Client: The target is a winged helix-turn-helix transcriptional regulator from Bacteroidota, possibly just one domain of it, and the binder is a nanobody.

Target sequence: MGGAIESLTERQVEILELIKENNKIAYREVAQRLEINNSAVQAHFDTLKEKDIIERIGDTRGYWKILKR

Starting nanobody: QVQLQESGGGLVQAGDSLRLSCAASGRPLSEYAAGWFRQAPGKEREFVAASLWLLIYADSVKGRFTISRNNAKNTVYLQMNSLKPEDTAVYYCVAIDPEDLLSGRHEEYVDYWGQGTQVTVSS

Modelled complex:
Amino acid sequence: MGGAIESLTERQVEILELIKENNKIAYREVAQRLEINNSAVQAHFDTLKEKDIIERIGDTRGYWKILKR
Amino acid sequence: QVQLQESGGGLVQAGDSLRLSCAASGRPLSEYAAGWFRQAPGKEREFVAASLWLLIYADSVKGRFTISRNNAKNTVYLQMNSLKPEDTAVYYCVAIDPEDLLSGRHEEYVDYWGQGTQVTVSS
Repeated sequence: MGGAIESLTERQVEILELIKENNKIAYREVAQRLEINNSAVQAHFDTLKEKDIIERIGDTRGYWKILKR
Repeated sequence: QVQLQESGGGLVQAGDSLRLSCAASGRPLSEYAAGWFRQAPGKEREFVAASLWLLIYADSVKGRFTISRNNAKNTVYLQMNSLKPEDTAVYYCVAIDPEDLLSGRHEEYVDYWGQGTQVTVSS
């Protein structure tokens, strides 16, 4: 298997823990629980998607899948 | 069971680099997430880094420390660059159930602990 293993910050790991608890969690709930603003949450989710750590399955009614390799 | 033995600690100056090694025996380290915690004098143990399918770093060390592993040698490493006096601590190698990787940032989820190696960074 090639490819580099991705590195995450503790904040990004906290987001993964929340997704593991509720894979339909809304950004505003993440923001509330982590006490950060929505734009910071969006940036973290975008980074996690860009790194192929999470994937959106479906549209607004879908869920987040954690991509374990 | 897994036995973990750290090495490579010592006394260095601020700005120096140091590389810690942790040899595992008993079981293949590839069956575990491997990582590092540290404990400064008078403080609680704190998470430093862990490695399996993700690399996870404490914010205080990200960009300066690099975790790596060599499964063939049953060994995990912590490369510590740009060391600061605040990095002074006993460093513990840890093995964590792969299913607990995300939770393994918390010491109560650690399955096996090494004996620790002292790192002292003078200013």

Which site are we discussing?

Consultant: It includes the target's strand from S7 to T9, the helical face from E10 to K20, and residues around I53 and K68. Numbering is sequential along each chain, with no antibody scheme. All structures and binding effects here are computed and would need testing at the bench. Each variant is compared with the parent sequence, the best so far, and replaces it only by ranking better.

Client: What comes of L to G at position 52 and Y to F at position 57, in CDR2?

Consultant: The predicted effect is positive, and both carry forward. The starting nanobody cannot be placed reliably, whereas now F57 forms a backbone-to-backbone hydrogen bond with target L8, and G52 grazes target I5. Losing bulk or a hydroxyl may help the loop settle against the strand, but neither substitution is isolated.

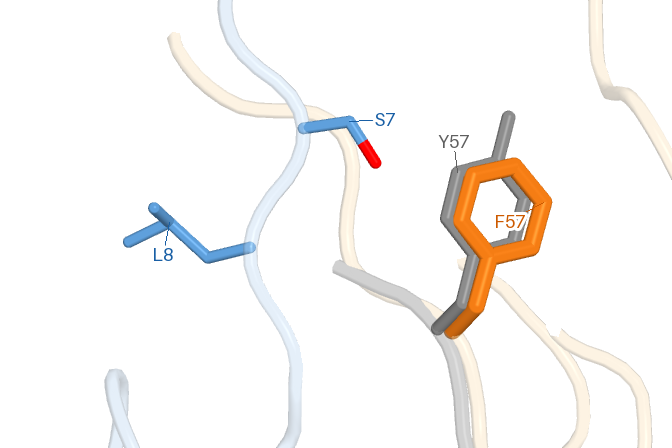
Y to F at position 57 near target S7 and L8, with the old side chain gray, the new one orange and target residues blue. Throughout, dashed lines are the polar contacts of just the one model drawn; the text counts only contacts that most of the models share.

Client: And F to E at position 57, with R to P at position 105 in CDR3?

Consultant: That is a much poorer predicted binder, with no dependable placement. In the parent sequence, F57 bonds to the target strand, while R105 lies against target V13 and forms salt bridges with E10 and E17. Proline cannot supply those bridges, and glutamate may be repelled by this acidic surface.

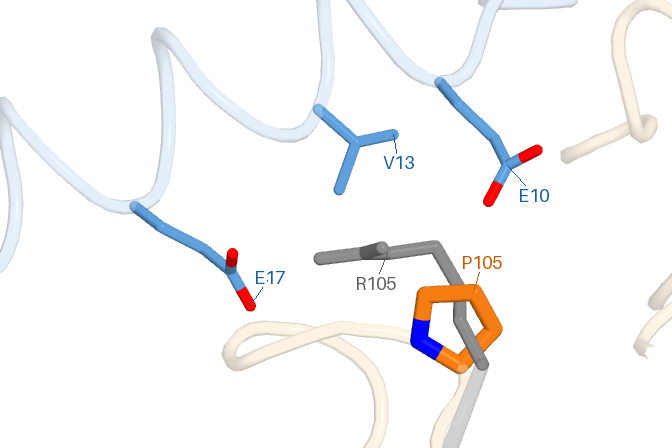
R to P at position 105, laid onto the earlier pose, with target E10, V13 and E17.

Client: What about I to Y at position 56 in CDR2, with E to D at position 99 in CDR3?

Consultant: The variant ranks worse, and its position becomes uncertain. Binder I56 rests against target V13, where tyrosine may fit poorly. Binder E99 forms a salt bridge with target K68, which the shorter aspartate might not reach.

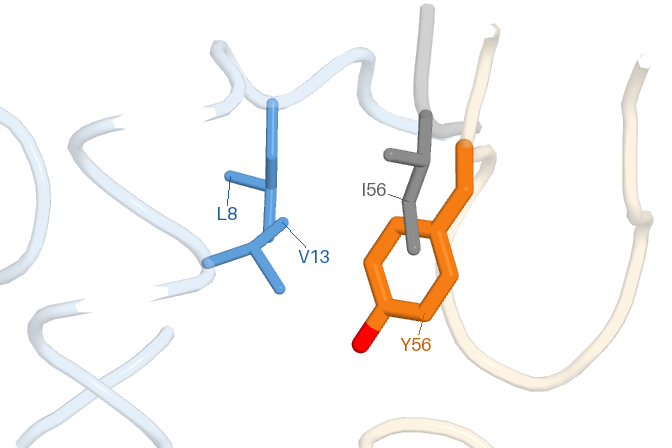
I to Y at position 56, with target L8 and V13.

Client: How do W to D at position 53 and L to T at position 55 fare, in CDR2?

Consultant: They are predicted to weaken binding greatly, leaving no clear pose. W53 leans on target K68, while L55 covers target I5 and S7 and hydrogen-bonds through its backbone to E6 and L8. Smaller, polar replacements probably sacrifice that nonpolar contact.

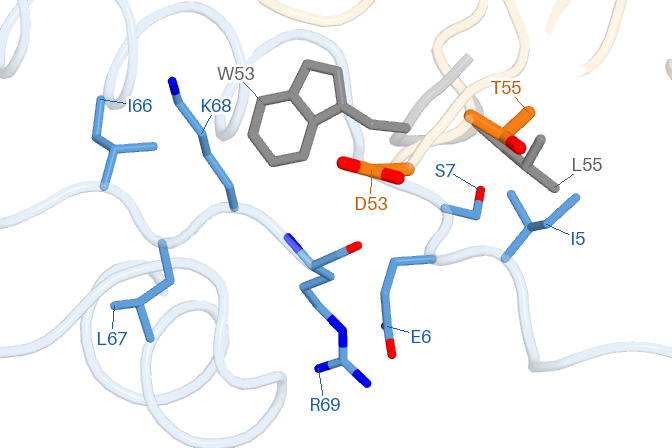
L to T at position 55 and W to D at position 53, with target I5, S7 and K68.

Client: Suppose I to L at position 56 accompanies E to D at position 99?

Consultant: The predicted effect is negative, with no trustworthy pose. Leucine is as hydrophobic as isoleucine but branches differently, which could matter against target V13. Since both position 56 variants also shorten the K68 salt-bridge partner, the cause remains open.

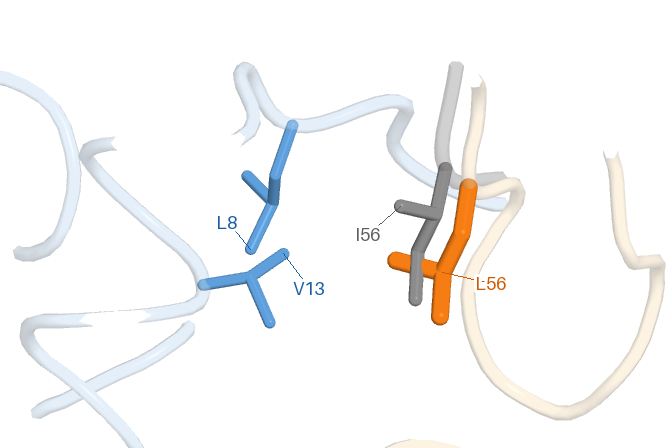
I to L at position 56, with target L8 and V13.

Client: And W to E at position 53 with L to K at position 55?

Consultant: This ranks far worse, and the placement is unresolved. Glutamate could in principle pair with target K68, and lysine with target E6, but charge seems a poor exchange for the hydrophobic surfaces of W53 and L55.

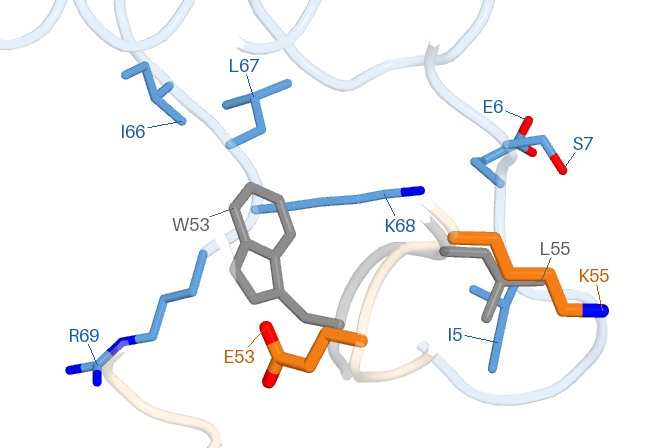
L to K at position 55 and W to E at position 53, with target I5, E6, S7 and K68.

Client: What happens with D to I at position 59 and R to H at position 105?

Consultant: The pair is predicted to strengthen binding greatly and enters the parent sequence. D59, in CDR2, sits near the like-charged target E10; I59 removes that charge and touches target T9. H105 trades arginine's salt bridges for contact with E10 and a hydrogen bond to E17. Binder F57 gains a backbone bond to E10 and framework K62 meets target S7 and L8, though binder L102 leaves E17. Relieved repulsion plausibly contributes, but the credit is shared.

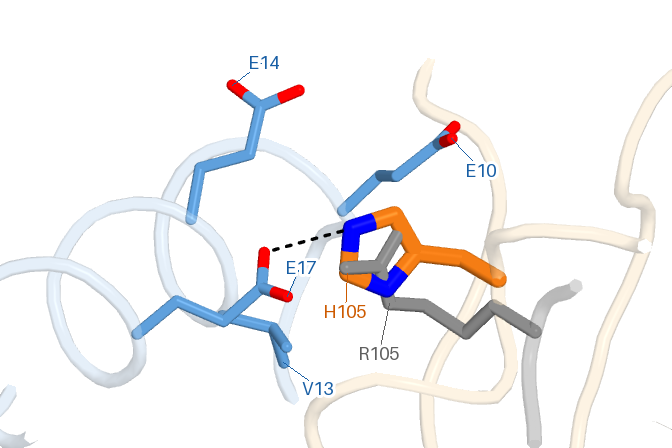
R to H at position 105, with target E10, V13 and E17.

Client: How about A to Y at position 58, in CDR2, with H to R at position 105?

Consultant: That is computed to be strongly unfavorable, and no reliable pose emerges. A58 only brushes target E10, so tyrosine may lack room. Arginine also displaces the histidine that meets target E10 and E17, but an earlier parent sequence accommodates arginine, so it cannot simply be blamed.

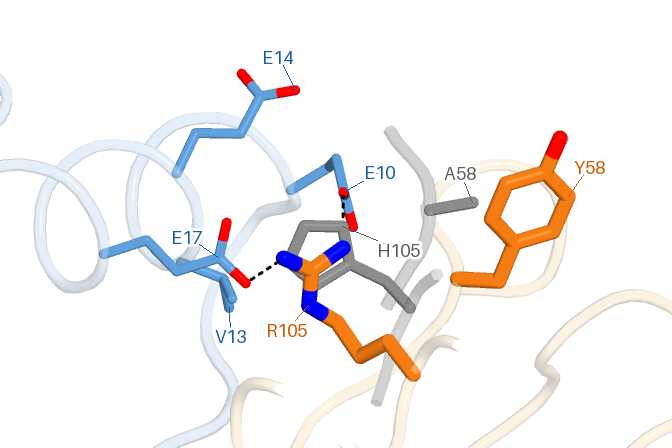
H to R at position 105 and A to Y at position 58, with target E10 and E17.

Client: And L to Y at position 54 in CDR2, with H to K at position 106 in CDR3?

Consultant: The predicted effect is strongly negative, with the docking left uncertain. L54 nestles among target E6, L8 and I53, where a larger ring may not fit. H106 hydrogen-bonds to target E17, and flexible lysine may not reproduce that geometry despite its complementary charge.

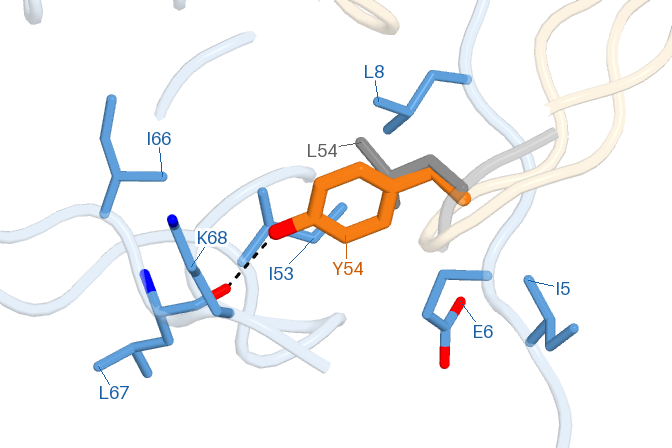
L to Y at position 54, with target E6, L8 and I53.

Client: Within CDR3, what of S to Y at position 103 and H to G at position 105?

Consultant: The variant is a far poorer predicted binder and lacks a settled pose. Both original residues hydrogen-bond to target E17. Glycine has no side chain to offer, and tyrosine probably holds its hydroxyl too far out.

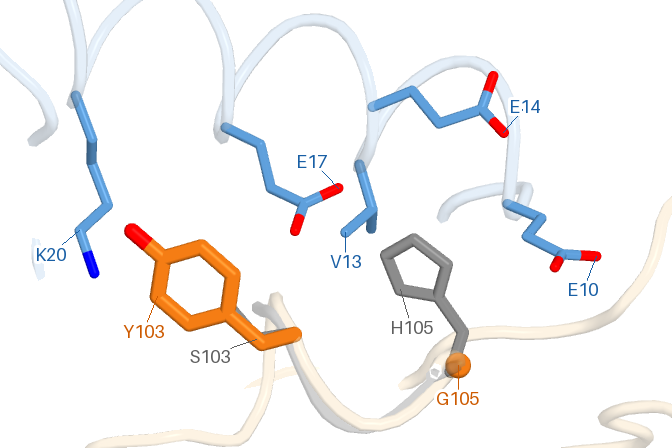
H to G at position 105 and S to Y at position 103, laid onto the earlier pose, with target E10 and E17.

Client: What about L to V at position 55 and I to L at position 59?

Consultant: They rank much worse. V55 keeps leucine's contacts and backbone bonds along target I5 to L8, and L59 still touches target T9. Binder K62 slips off target L8, but the contacts hardly explain so large a drop.

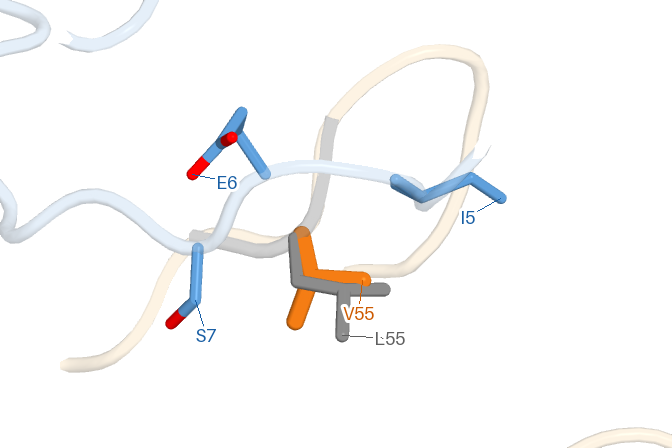
L to V at position 55, with target I5, E6 and S7.

Client: And L to F at position 54 with L to Y at position 55?

Consultant: Together they are computed to be highly unfavorable. F54 keeps target L8 but exchanges E6 and I53 for V13 and L16. Y55 retains leucine's contacts, while binder K62 loses target L8. The shift suggests that a ring at position 54 cannot sit where leucine does.

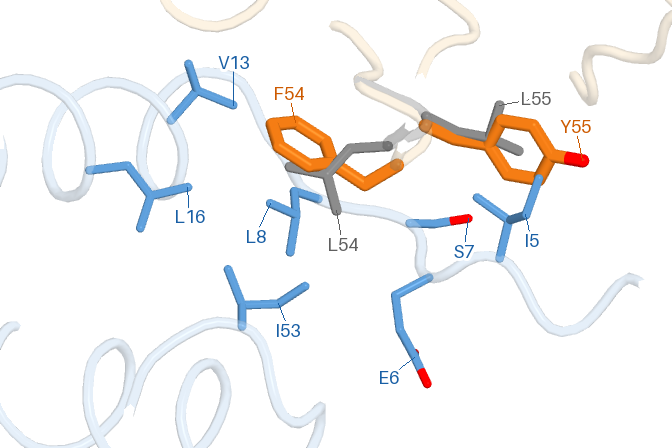
L to Y at position 55 and L to F at position 54, with target S7, L8, V13, L16 and I53.

Client: How do F to L at position 57 and A to R at position 58 compare?

Consultant: They are predicted to weaken binding sharply. L57 keeps the backbone bond to target L8 but loses the one to E10, and R58, like alanine, merely skims E10. Binder K62 leaves target S7, L8 and T9. Phenylalanine's ring may help hold this stretch in place, though arginine could also disturb it.

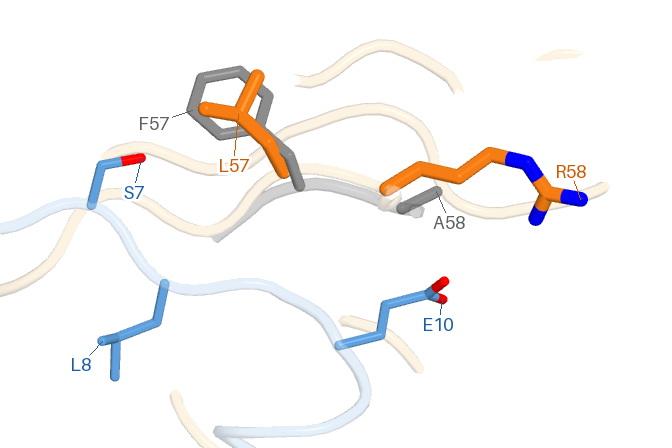
F to L at position 57 and A to R at position 58, with target S7, L8 and E10.

Client: And F to I at position 57 with H to M at position 105?

Consultant: That ranks far worse, without a credible pose. Isoleucine may alter how the backbone meets target L8 and E10, and methionine cannot replace histidine's hydrogen bond to target E17.

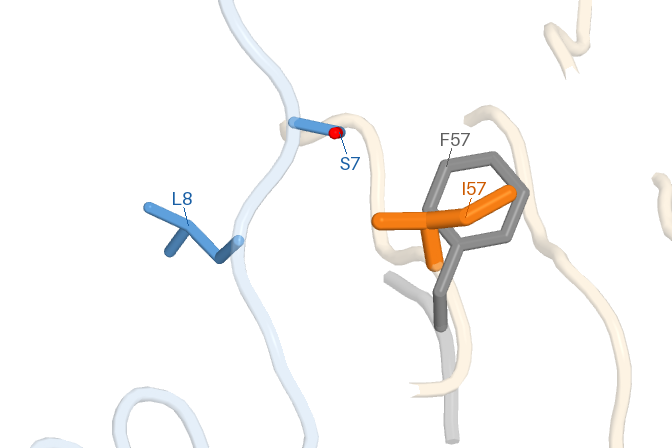
F to I at position 57, with target S7 and L8.

Client: What about E to D at position 99 with L to F at position 101, in CDR3?

Consultant: This is a better predicted binder and becomes the parent sequence. Position 99 swaps its salt bridge with target K68 for a hydrogen bond, involving backbone, to target K20. Neither residue at 101 touches the target consistently, so any contribution is probably indirect. D99 also appears in variants that rank worse, suggesting that its context matters.

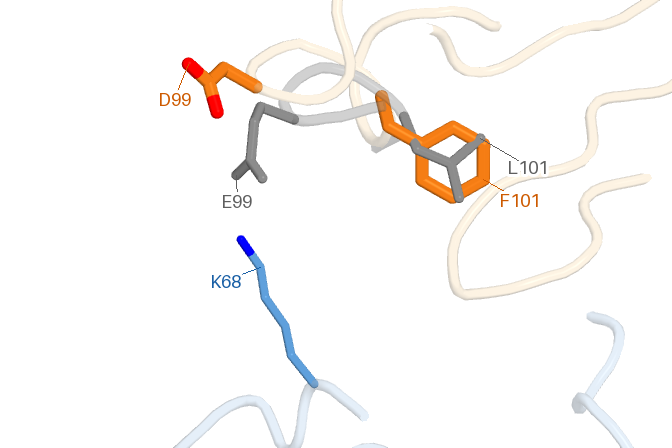
E to D at position 99 and L to F at position 101, with target K68.

Client: And D to H at position 99 with S to G at position 103?

Consultant: The predicted effect is markedly negative. The hydrogen bonds from D99 to target K20 and from S103 to target E17 both fade to glancing contact, which probably loosens CDR3 from the helix.

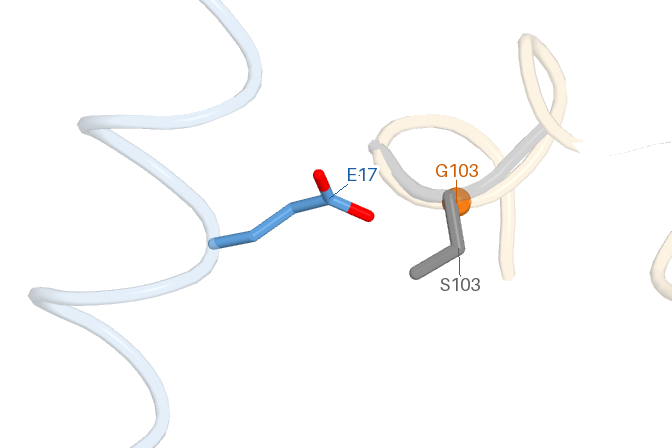
S to G at position 103, with target E17.

Client: Which design comes out best overall?

Consultant: The one carrying G52, F57, I59, D99, F101 and H105. It ranks far better than the start, with a moderately confident predicted interface.

Final sequence: QVQLQESGGGLVQAGDSLRLSCAASGRPLSEYAAGWFRQAPGKEREFVAASGWLLIFAISVKGRFTISRNNAKNTVYLQMNSLKPEDTAVYYCVAIDPDDFLSGHHEEYVDYWGQGTQVTVSS

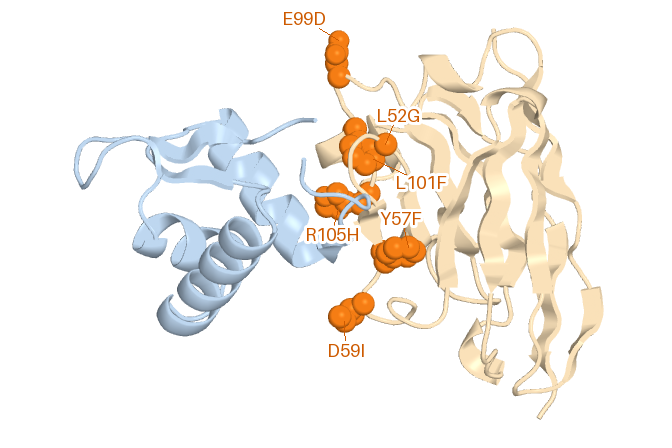
The final complex, with the target pale blue, the binder pale orange and side chains that differ from the start as orange spheres.

Client: So what does this target want from a binder?

Consultant: The predictions favor a hydrophobic CDR2 whose backbone pairs with target E6, L8 and E10 through L55 and F57. Around these, binder W53 covers target I66 and K68, L54 meets L8 and I53, and I56 meets V13, while framework F47 and K62 contact E10 and the strand respectively. In CDR3, they favor L102 against target V13 and L16, D99 bonding to K20, and compact polar side chains, S103, H105 and H106, bonding to E17.

They disfavor an acid at position 59 near target E10, charges at 53 and 55, rings at 54, bulk at 58, and losing phenylalanine at 57 or the partners of E17. Because the substitutions come in pairs, each individual preference remains an inference.